Editing a nanobody against centromere protein M

Centromere protein M is part of the machinery that links chromosomes to the spindle. The target here was an amniote sequence that may cover just one domain of it. The site was largely helical, with nonpolar surface flanked by charged side chains and loops.

Target sequence: MALLRPLDKLPTLDVATVLLLGTEETLLQQLGAAIIEECEGTAKIQVHMASSLPLPSDRECFRPRIDLIVFVLSLHSKYSLKTVELSLPHVDASFFLGKVCFLVTGGEMLP

The starting binder, a 124-residue nanobody: DVQLVESGGGLVQPGGSLRLSCAYSGSISDDDLMDWYRQAPGKERELVAGILAGDEPDADSTNYADSVKGRFTISRDSAKNTVYLQMNSLKPEDTAVYYCNAIVGVRGRTYNYWGQGTQVTVSS

Predicted complex (target, then binder):
């Protein structure tokens, strides 16, 4: 079972890489653009997007080191929720020490 | 183990239709995911459509890439162990190898299975 680990590759010089995971393409694109714009002038950010983990093996070979994972899910989509559920076992536990966040839409039952 | 076999690809004119089938063997529960991906020459494999559980494709249980919304429909027939992708209003940019994918969760582990693909070519 493929496992995404922090610090598993050499860092990209002066760039932090955020992986956005979610099933709503337009929302991911909007979020990625907002992250880059918000950090403009203070940090260089690159954003990678996928629907789920594990990444396809060809992408896994060529991707940069991932510094932050953002799961974007909708409580109105059982598909979205299941995608996150099935992706989480592929995230190394050390990411949860401050390198994962969840953006939840469409619900009132948020933790 | 799960095995997936795609069929139904072919050559079609723009505006035409094709129906892809993915026959699966092994245990796929209503809570597992079945997806269609595609890969055009020189491009990364991309998600086209996905379905969670059941024979009824509703908005809560399906997902579509923006480029195919309104043209493609995913469905599942559990009695036939088959997932379908109905592709209407086909465009040249839909030309790709289409892959079936199953993501199966078993007691805290996730297993990912891929078919060998079926070619779809849209050309005038």
């Amino acid at each position: 079972m493929a496992l995404l680990r922090p610090l598993d590759k050499l860092p990209t010089l002066d760039v932090a890489t955020v992986l956005l995971l979610g099933t709503e393409e337009t929302l991911l694109q909007q979020l990625g653009a907002a992250i880059i714009e918000e950090c403009e002038g203070t940090a260089k950010i690159q954003v990678h997007m996928a629907s789920s983990l594990p990444l396809p093996s060809d992408r896994e070979c060529f991707r940069p080191r991932i510094d932050l994972i953002v799961f974007v899910l909708s409580l109105h989509s059982k598909y979205s929720l299941k995608t996150v559920e099935l992706s989480l076992p592929h995230v190394d536990a050390s990411f949860f020490l401050g390198k994962v966040c969840f953006l939840v839409t469409g619900g009132e039952m948020l933790p | 183990d799960v095995q997936l076999v795609e069929s139904g690809g072919g050559l079609v004119q723009p505006g035409g239709s094709l129906r892809l089938s993915c026959a699966y063997s092994g245990s796929i529960s209503d809570d597992d995911l079945m997806d269609w991906y595609r890969q055009a020459p020189g491009k990364e494999r991309e998600l086209v459509a996905g379905i969670l559980a059941g024979d009824e494709p509703d908005a809560d249980s399906t997902n579509y890439a923006d480029s195919v919304k309104g043209r493609f429909t995913i469905s599942r027939d559990s009695a036939k162990n088959t997932v379908y992708l109905q592709m209407n209003s086909l465009k040249p940019e839909d030309t790709a190898v289409y892959y079936c994918n199953a993501i199966v969760g078993v007691r805290g582990r996730t297993y990912n299975y891929w078919g060998q693909g079926t070619q779809v070519t849209v050309s005038s």

Residues are numbered sequentially along each chain, without an antibody numbering scheme. All structures and binding effects here came from computation, and none was measured.

At the start, the binder's CDR1 loop lay against target Y79, K82, T83 and L86, while CDR3 reached L86 and H90. CDR2 touched K82, and framework residues met the target around E25, R59 and Y79. A script chose the edits, and each mutant was compared with the parent sequence, meaning the best design so far. Every edit refers to a binder position.

With L33F, in CDR1, predicted binding stayed about level. Leucine had packed against target Y79, K82, T83 and L86, while the flat phenylalanine ring kept only Y79 and K82. Binder D31 traded its backbone hydrogen bond to K82 for a salt bridge, so gains and losses may have cancelled. The parent sequence was kept.

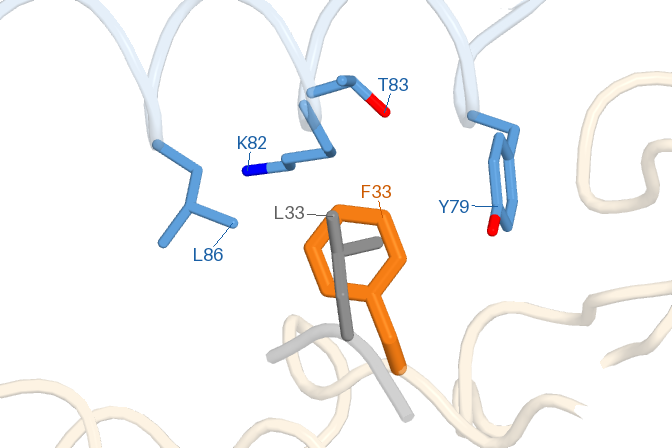
L33F beside target Y79, K82, T83 and L86, with the old side chain gray, the new one orange and target residues blue. Dashes in these pictures mark polar contacts in a single prediction; the description keeps to bonds found in a majority of the models.

For L33I with I103Q, modelled binding improved. Isoleucine kept the same target partners as leucine, while glutamine at 103, in CDR3, only grazed the L86 that its predecessor had packed against. Binder D31 also settled against target K82. Isoleucine branches closer to the backbone and may have fitted the patch better, but this mutant could not separate the edits. Both were carried forward.

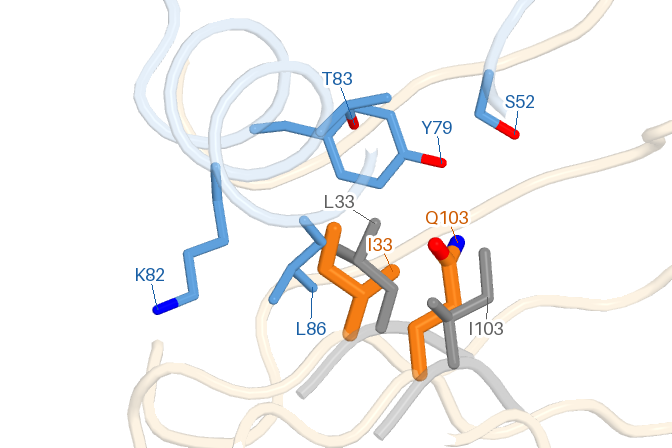
L33I and I103Q with target S52, Y79, K82, T83 and L86.

I33L with Q103R was probably a neutral change, by the prediction. The long arginine reached target S52 and Y79 and hydrogen-bonded to both. However, leucine lost touch with target T83, and binder L52 came away from Y79. The new bonds may have offset poorer packing, and neither edit was kept.

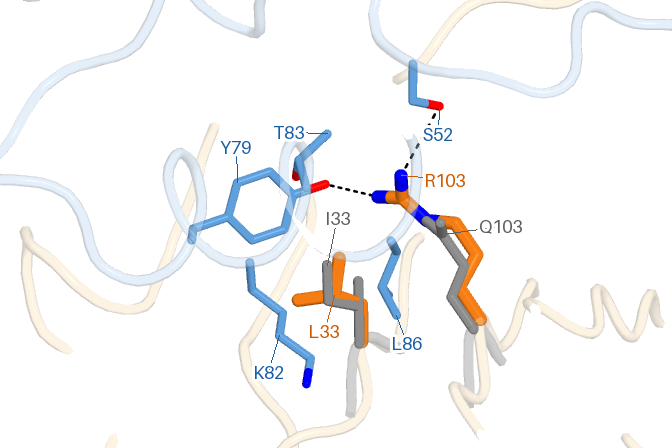
I33L and Q103R with target S52, Y79, K82, T83 and L86.

The binder was next altered by I33F and G105A, and its predicted grip loosened. No reliable pose emerged, so the new contacts were unknown. The edits put a bulky ring on the Y79 patch and a methyl group on a CDR3 glycine that had skimmed target L86. Phenylalanine had been tolerated earlier, so the glycine may have mattered, though the comparison was now against isoleucine.

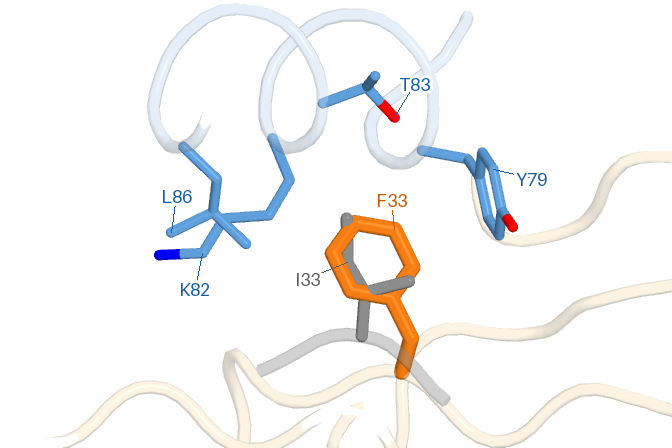
I33F with target Y79, K82, T83 and L86.

When D31K and D32N were made together in CDR1, computed binding improved. D31 had packed against target K82 and bonded to it through the backbone, whereas lysine hardly reached it. Position 32 had no lasting contact either way. Binder D30 took over the K82 bond, and framework S61 engaged target K78 as D55 and D60 lost their bonds there. Removing negative charge may have let the loop resettle, though the contacts gave no clear reason for the gain. Both edits joined the parent sequence.

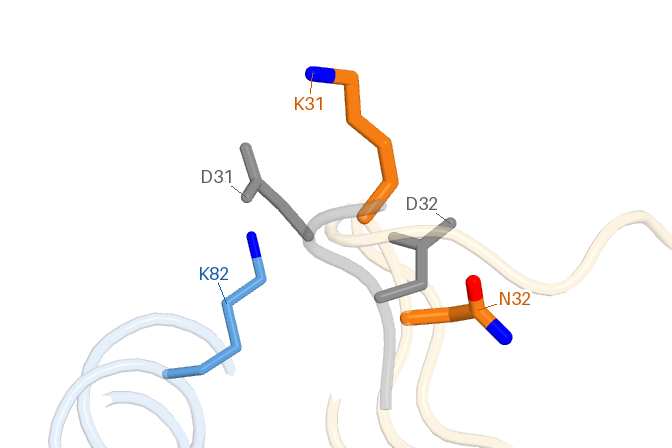
D31K and D32N with target K82.

Given D30Q, also in CDR1, predicted binding dropped. The backbone hydrogen bond to target K82 disappeared, and glutamine found no stable partner. Aspartate may have helped position that backbone, or its negative charge may have suited the nearby lysine. D30 stayed.

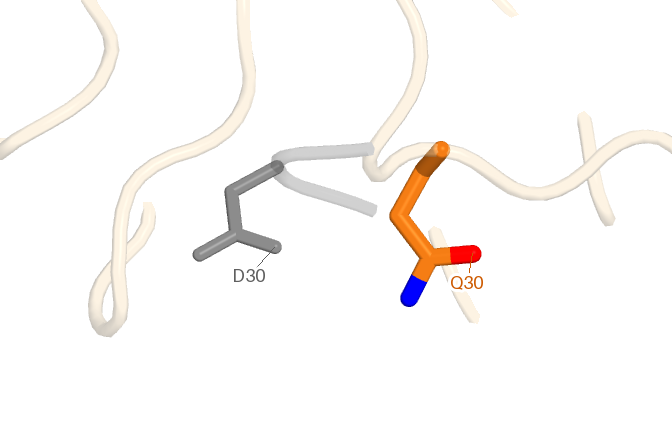
D30Q, with the old binder laid onto the new pose and no target residue close enough to draw.

For N32D with Q103I, modelled binding deteriorated. Both edits restored starting residues. Isoleucine packed on target L86 again, where glutamine had lightly brushed S52, L53 and L86, and position 32 remained out of contact. The K82 bond moved from binder D30 to K31, and D60 replaced S61 at target K78. Extra nonpolar contact was evidently not enough to carry the pair, and it was dropped.

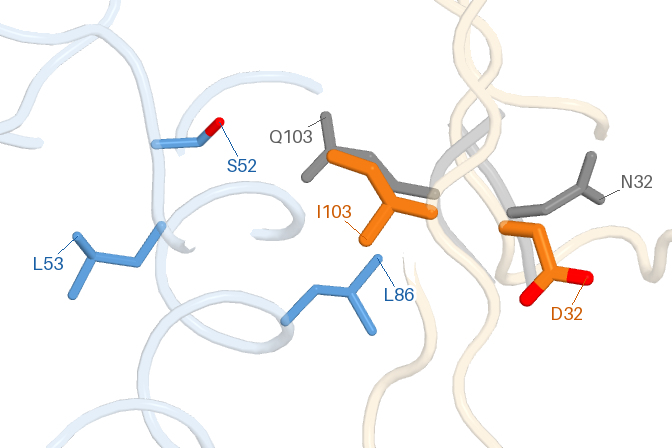
Q103I and N32D with target S52, L53 and L86.

T110A, in CDR3, probably made a better binder, according to the prediction. Threonine had hydrogen-bonded to the backbone of target L86 and, through its own backbone, to H90. Alanine gave up those bonds but still packed against both residues and added P89. A small methyl group seemed to suit this shallow, largely nonpolar spot better than a hydroxyl did. The edit entered the parent sequence.

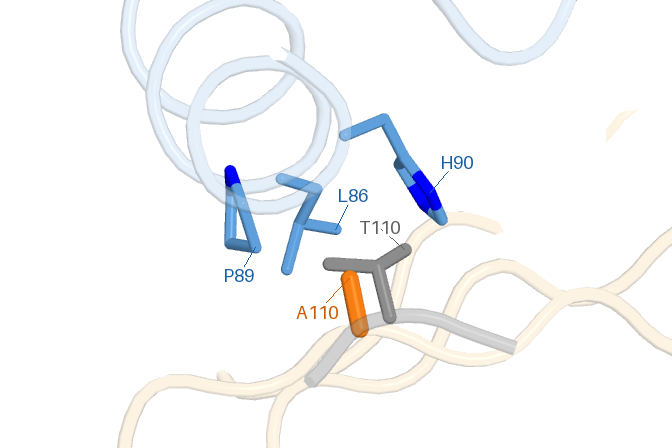
T110A with target L86, P89 and H90.

The binder was then altered by D35F, at the end of CDR1, and its predicted grip loosened sharply. Aspartate had hydrogen-bonded to target Y79, and the mutant could not be placed with confidence. Phenylalanine cannot make that side-chain bond and needs much more room, either of which could explain the loss.

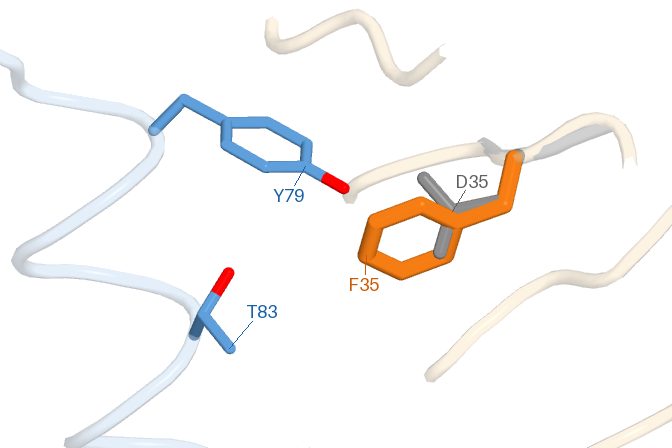
D35F laid onto the earlier design's pose, with target Y79 and T83.

With I33A, computed binding worsened greatly. Isoleucine had spanned target Y79, K82, T83 and L86, and no dependable pose remained without it. A lone methyl group presumably left too much of that patch uncovered, including the nonpolar stem of the lysine.

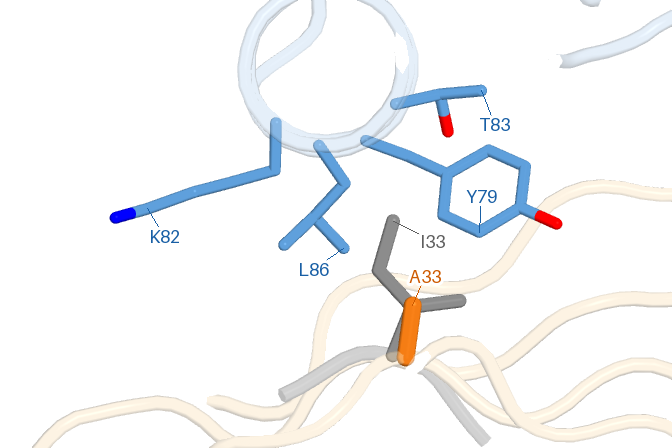
I33A with target Y79, K82, T83 and L86.

Given I33L alone, predicted binding fell. Leucine held on to target Y79, K82 and L86 but missed T83, and binder N112 lost its contact with target P54. Added packing by binder D35 and Q103 did not compensate. Since leucine and isoleucine are the same size, this comparison pointed to shape, and I33 stayed.

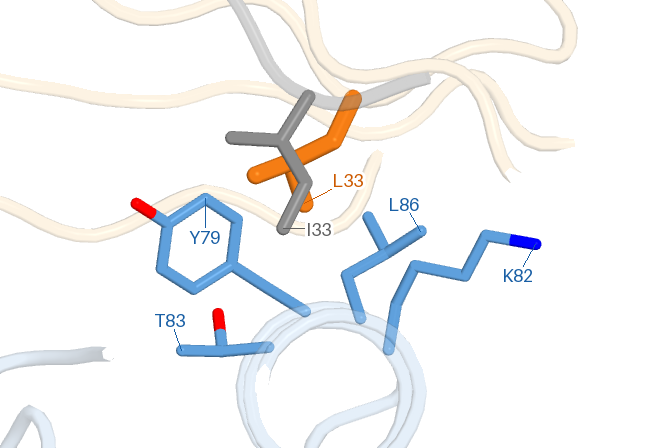
I33L with target Y79, K82, T83 and L86.

For G108V with R109E, both in CDR3, modelled binding deteriorated badly. G108 had just grazed target P89, and R109 had rested against target M1. The mutant had no trustworthy pose. Valine could have restricted a bend that needed glycine, or the charge reversal could have been costly. Neither edit was kept.

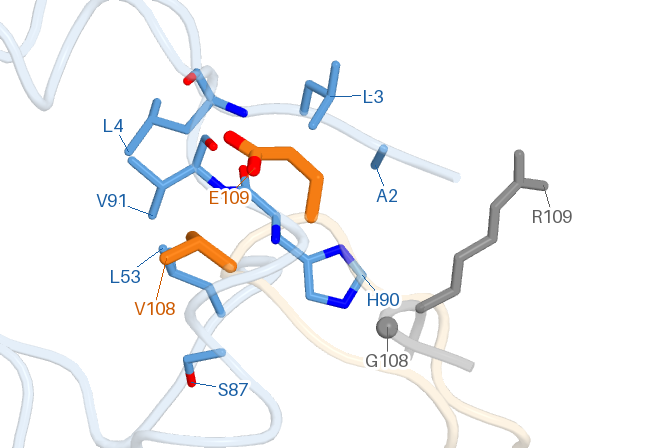
R109E and G108V laid onto the earlier design's pose, with nearby target residues including L3, L53, S87 and H90.

I33T with R109V was predicted to make a much worse binder. The old contacts, with the Y79 patch and with target M1 respectively, could not be followed because the pose became uncertain. Threonine branches like isoleucine but is shorter and polar, so poor coverage of the patch was plausible. The valine may also have contributed.

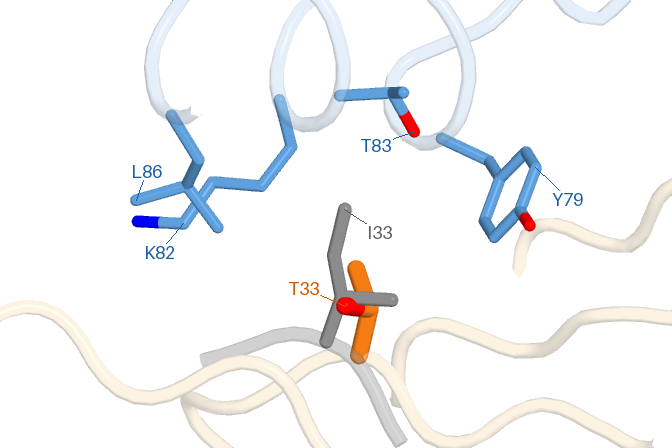
I33T with target Y79, K82, T83 and L86.

The binder was altered by G108Q and A110S, and its modelled grip became far looser. Glutamine, like glycine, scarcely met target P89. Serine restored the hydrogen bonds to L86 and H90 that threonine had made, and gave up the packing on P89. That echoed the earlier preference for alanine, but the lost glycine could equally have been responsible. Extra framework bonds to target T23 and T26 did not rescue the mutant.

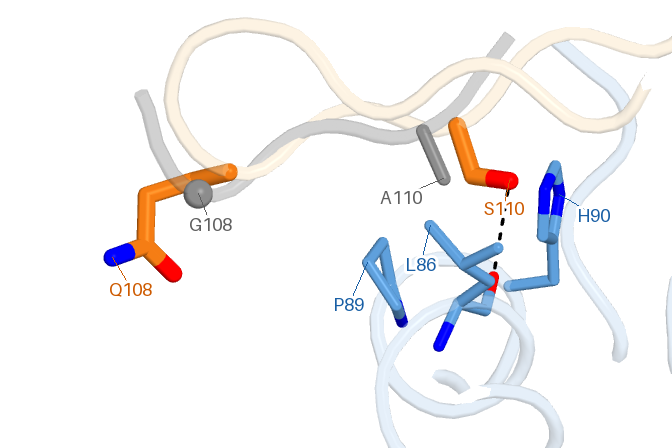
A110S and G108Q with target L86, P89 and H90.

With A110P, computed binding worsened. Proline kept target P89 and H90 and reached M1, but lost L86. Its rigid ring may have shifted the loop, suggesting that being nonpolar was not sufficient here. Alanine remained in the parent sequence.

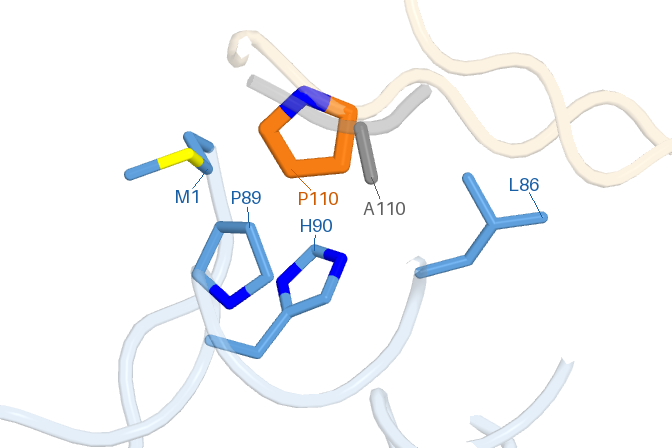
A110P with target M1, L86, P89 and H90.

Given D35L, predicted binding dropped steeply. The hydrogen bond to target Y79 was no longer possible, and no convincing pose was found. Leucine is much closer to aspartate in size than phenylalanine is, so the missing polar group looked a likelier explanation than bulk alone.

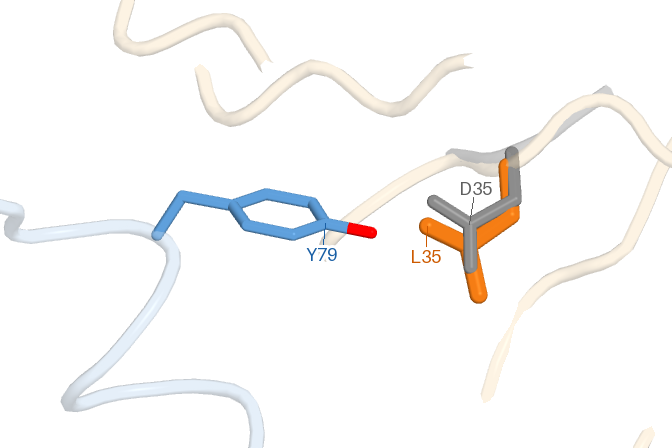
D35L laid onto the earlier design's pose, with target Y79.

For R107G with R109E, in CDR3, modelled binding was essentially unchanged. Position 107 had no persistent target contact before or after, and glutamate lay against target M1 as arginine had. Positive charge therefore seemed dispensable here, which cast more suspicion on G108V in the earlier pair. The parent sequence was retained.

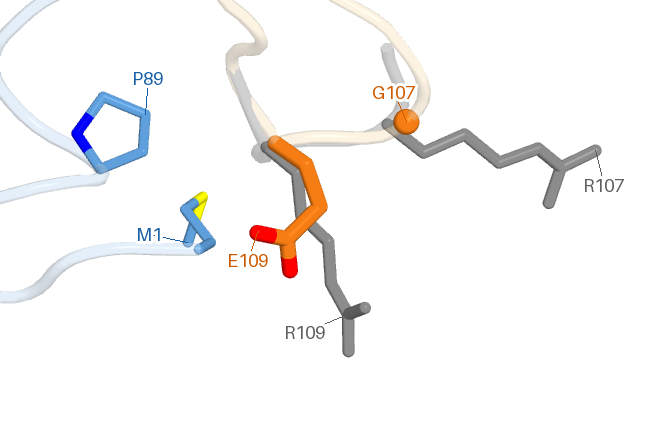
R109E and R107G with target M1 and P89.

D30T with L52F was predicted to make a far worse binder. Threonine lost the backbone bond to target K82, while phenylalanine, in CDR2, packed on K78, Y79 and K82 as leucine had. The pose shifted, pulling binder A110 off target P89 and H90, and N112 off P54. The larger ring may have displaced the binder, but replacing D30 had already been costly on its own.

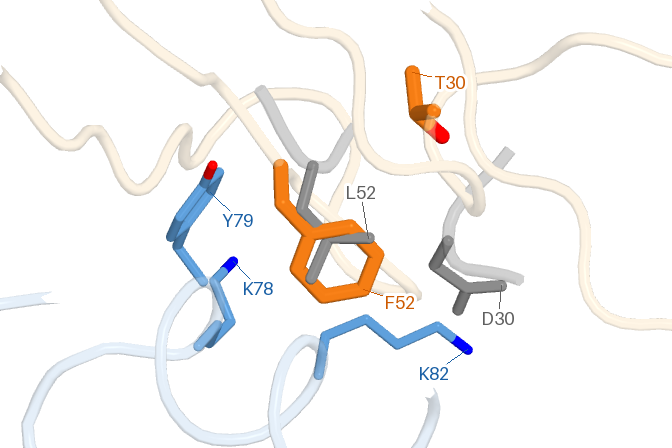
L52F and D30T with target K78, Y79 and K82.

The best design carried D31K, D32N, L33I, I103Q and T110A. It was predicted to bind far better than the starting nanobody, with moderate confidence in the modelled interface.

Final sequence: DVQLVESGGGLVQPGGSLRLSCAYSGSISDKNIMDWYRQAPGKERELVAGILAGDEPDADSTNYADSVKGRFTISRDSAKNTVYLQMNSLKPEDTAVYYCNAQVGVRGRAYNYWGQGTQVTVSS

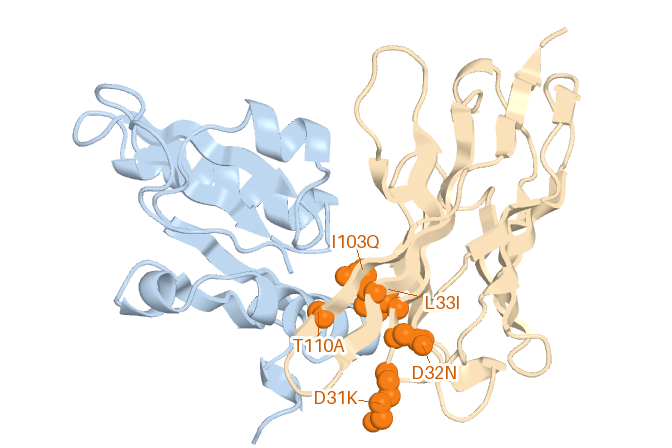
The final complex, with the target pale blue, the binder pale orange and side chains that differ from the start as orange spheres.

Overall, the predictions favored a binder that closely covered the target surface from K78 to H90. They preferred isoleucine at binder position 33 against Y79, K82, T83 and L86, aspartate at 35 to hydrogen-bond with Y79, and aspartate at 30 near K82. At 110, small, nonpolar alanine best suited L86, P89 and H90. Binder L52 and S61 supported the K78 and Y79 region, while framework E44, N63 and D66 supplied contacts that were never tested by an edit. K31 with N32, and Q103, were favored only as parts of paired edits.

The predictions argued against shrinking position 33, putting nonpolar residues at 35, replacing D30, or using threonine or proline at 110. More tentatively, they favored keeping glycine at 105 and 108 and leucine at 52, while the arginines at 107 and 109 appeared replaceable. Added hydrogen bonds alone did not reliably improve predicted binding, and side-chain fit seemed the better guide.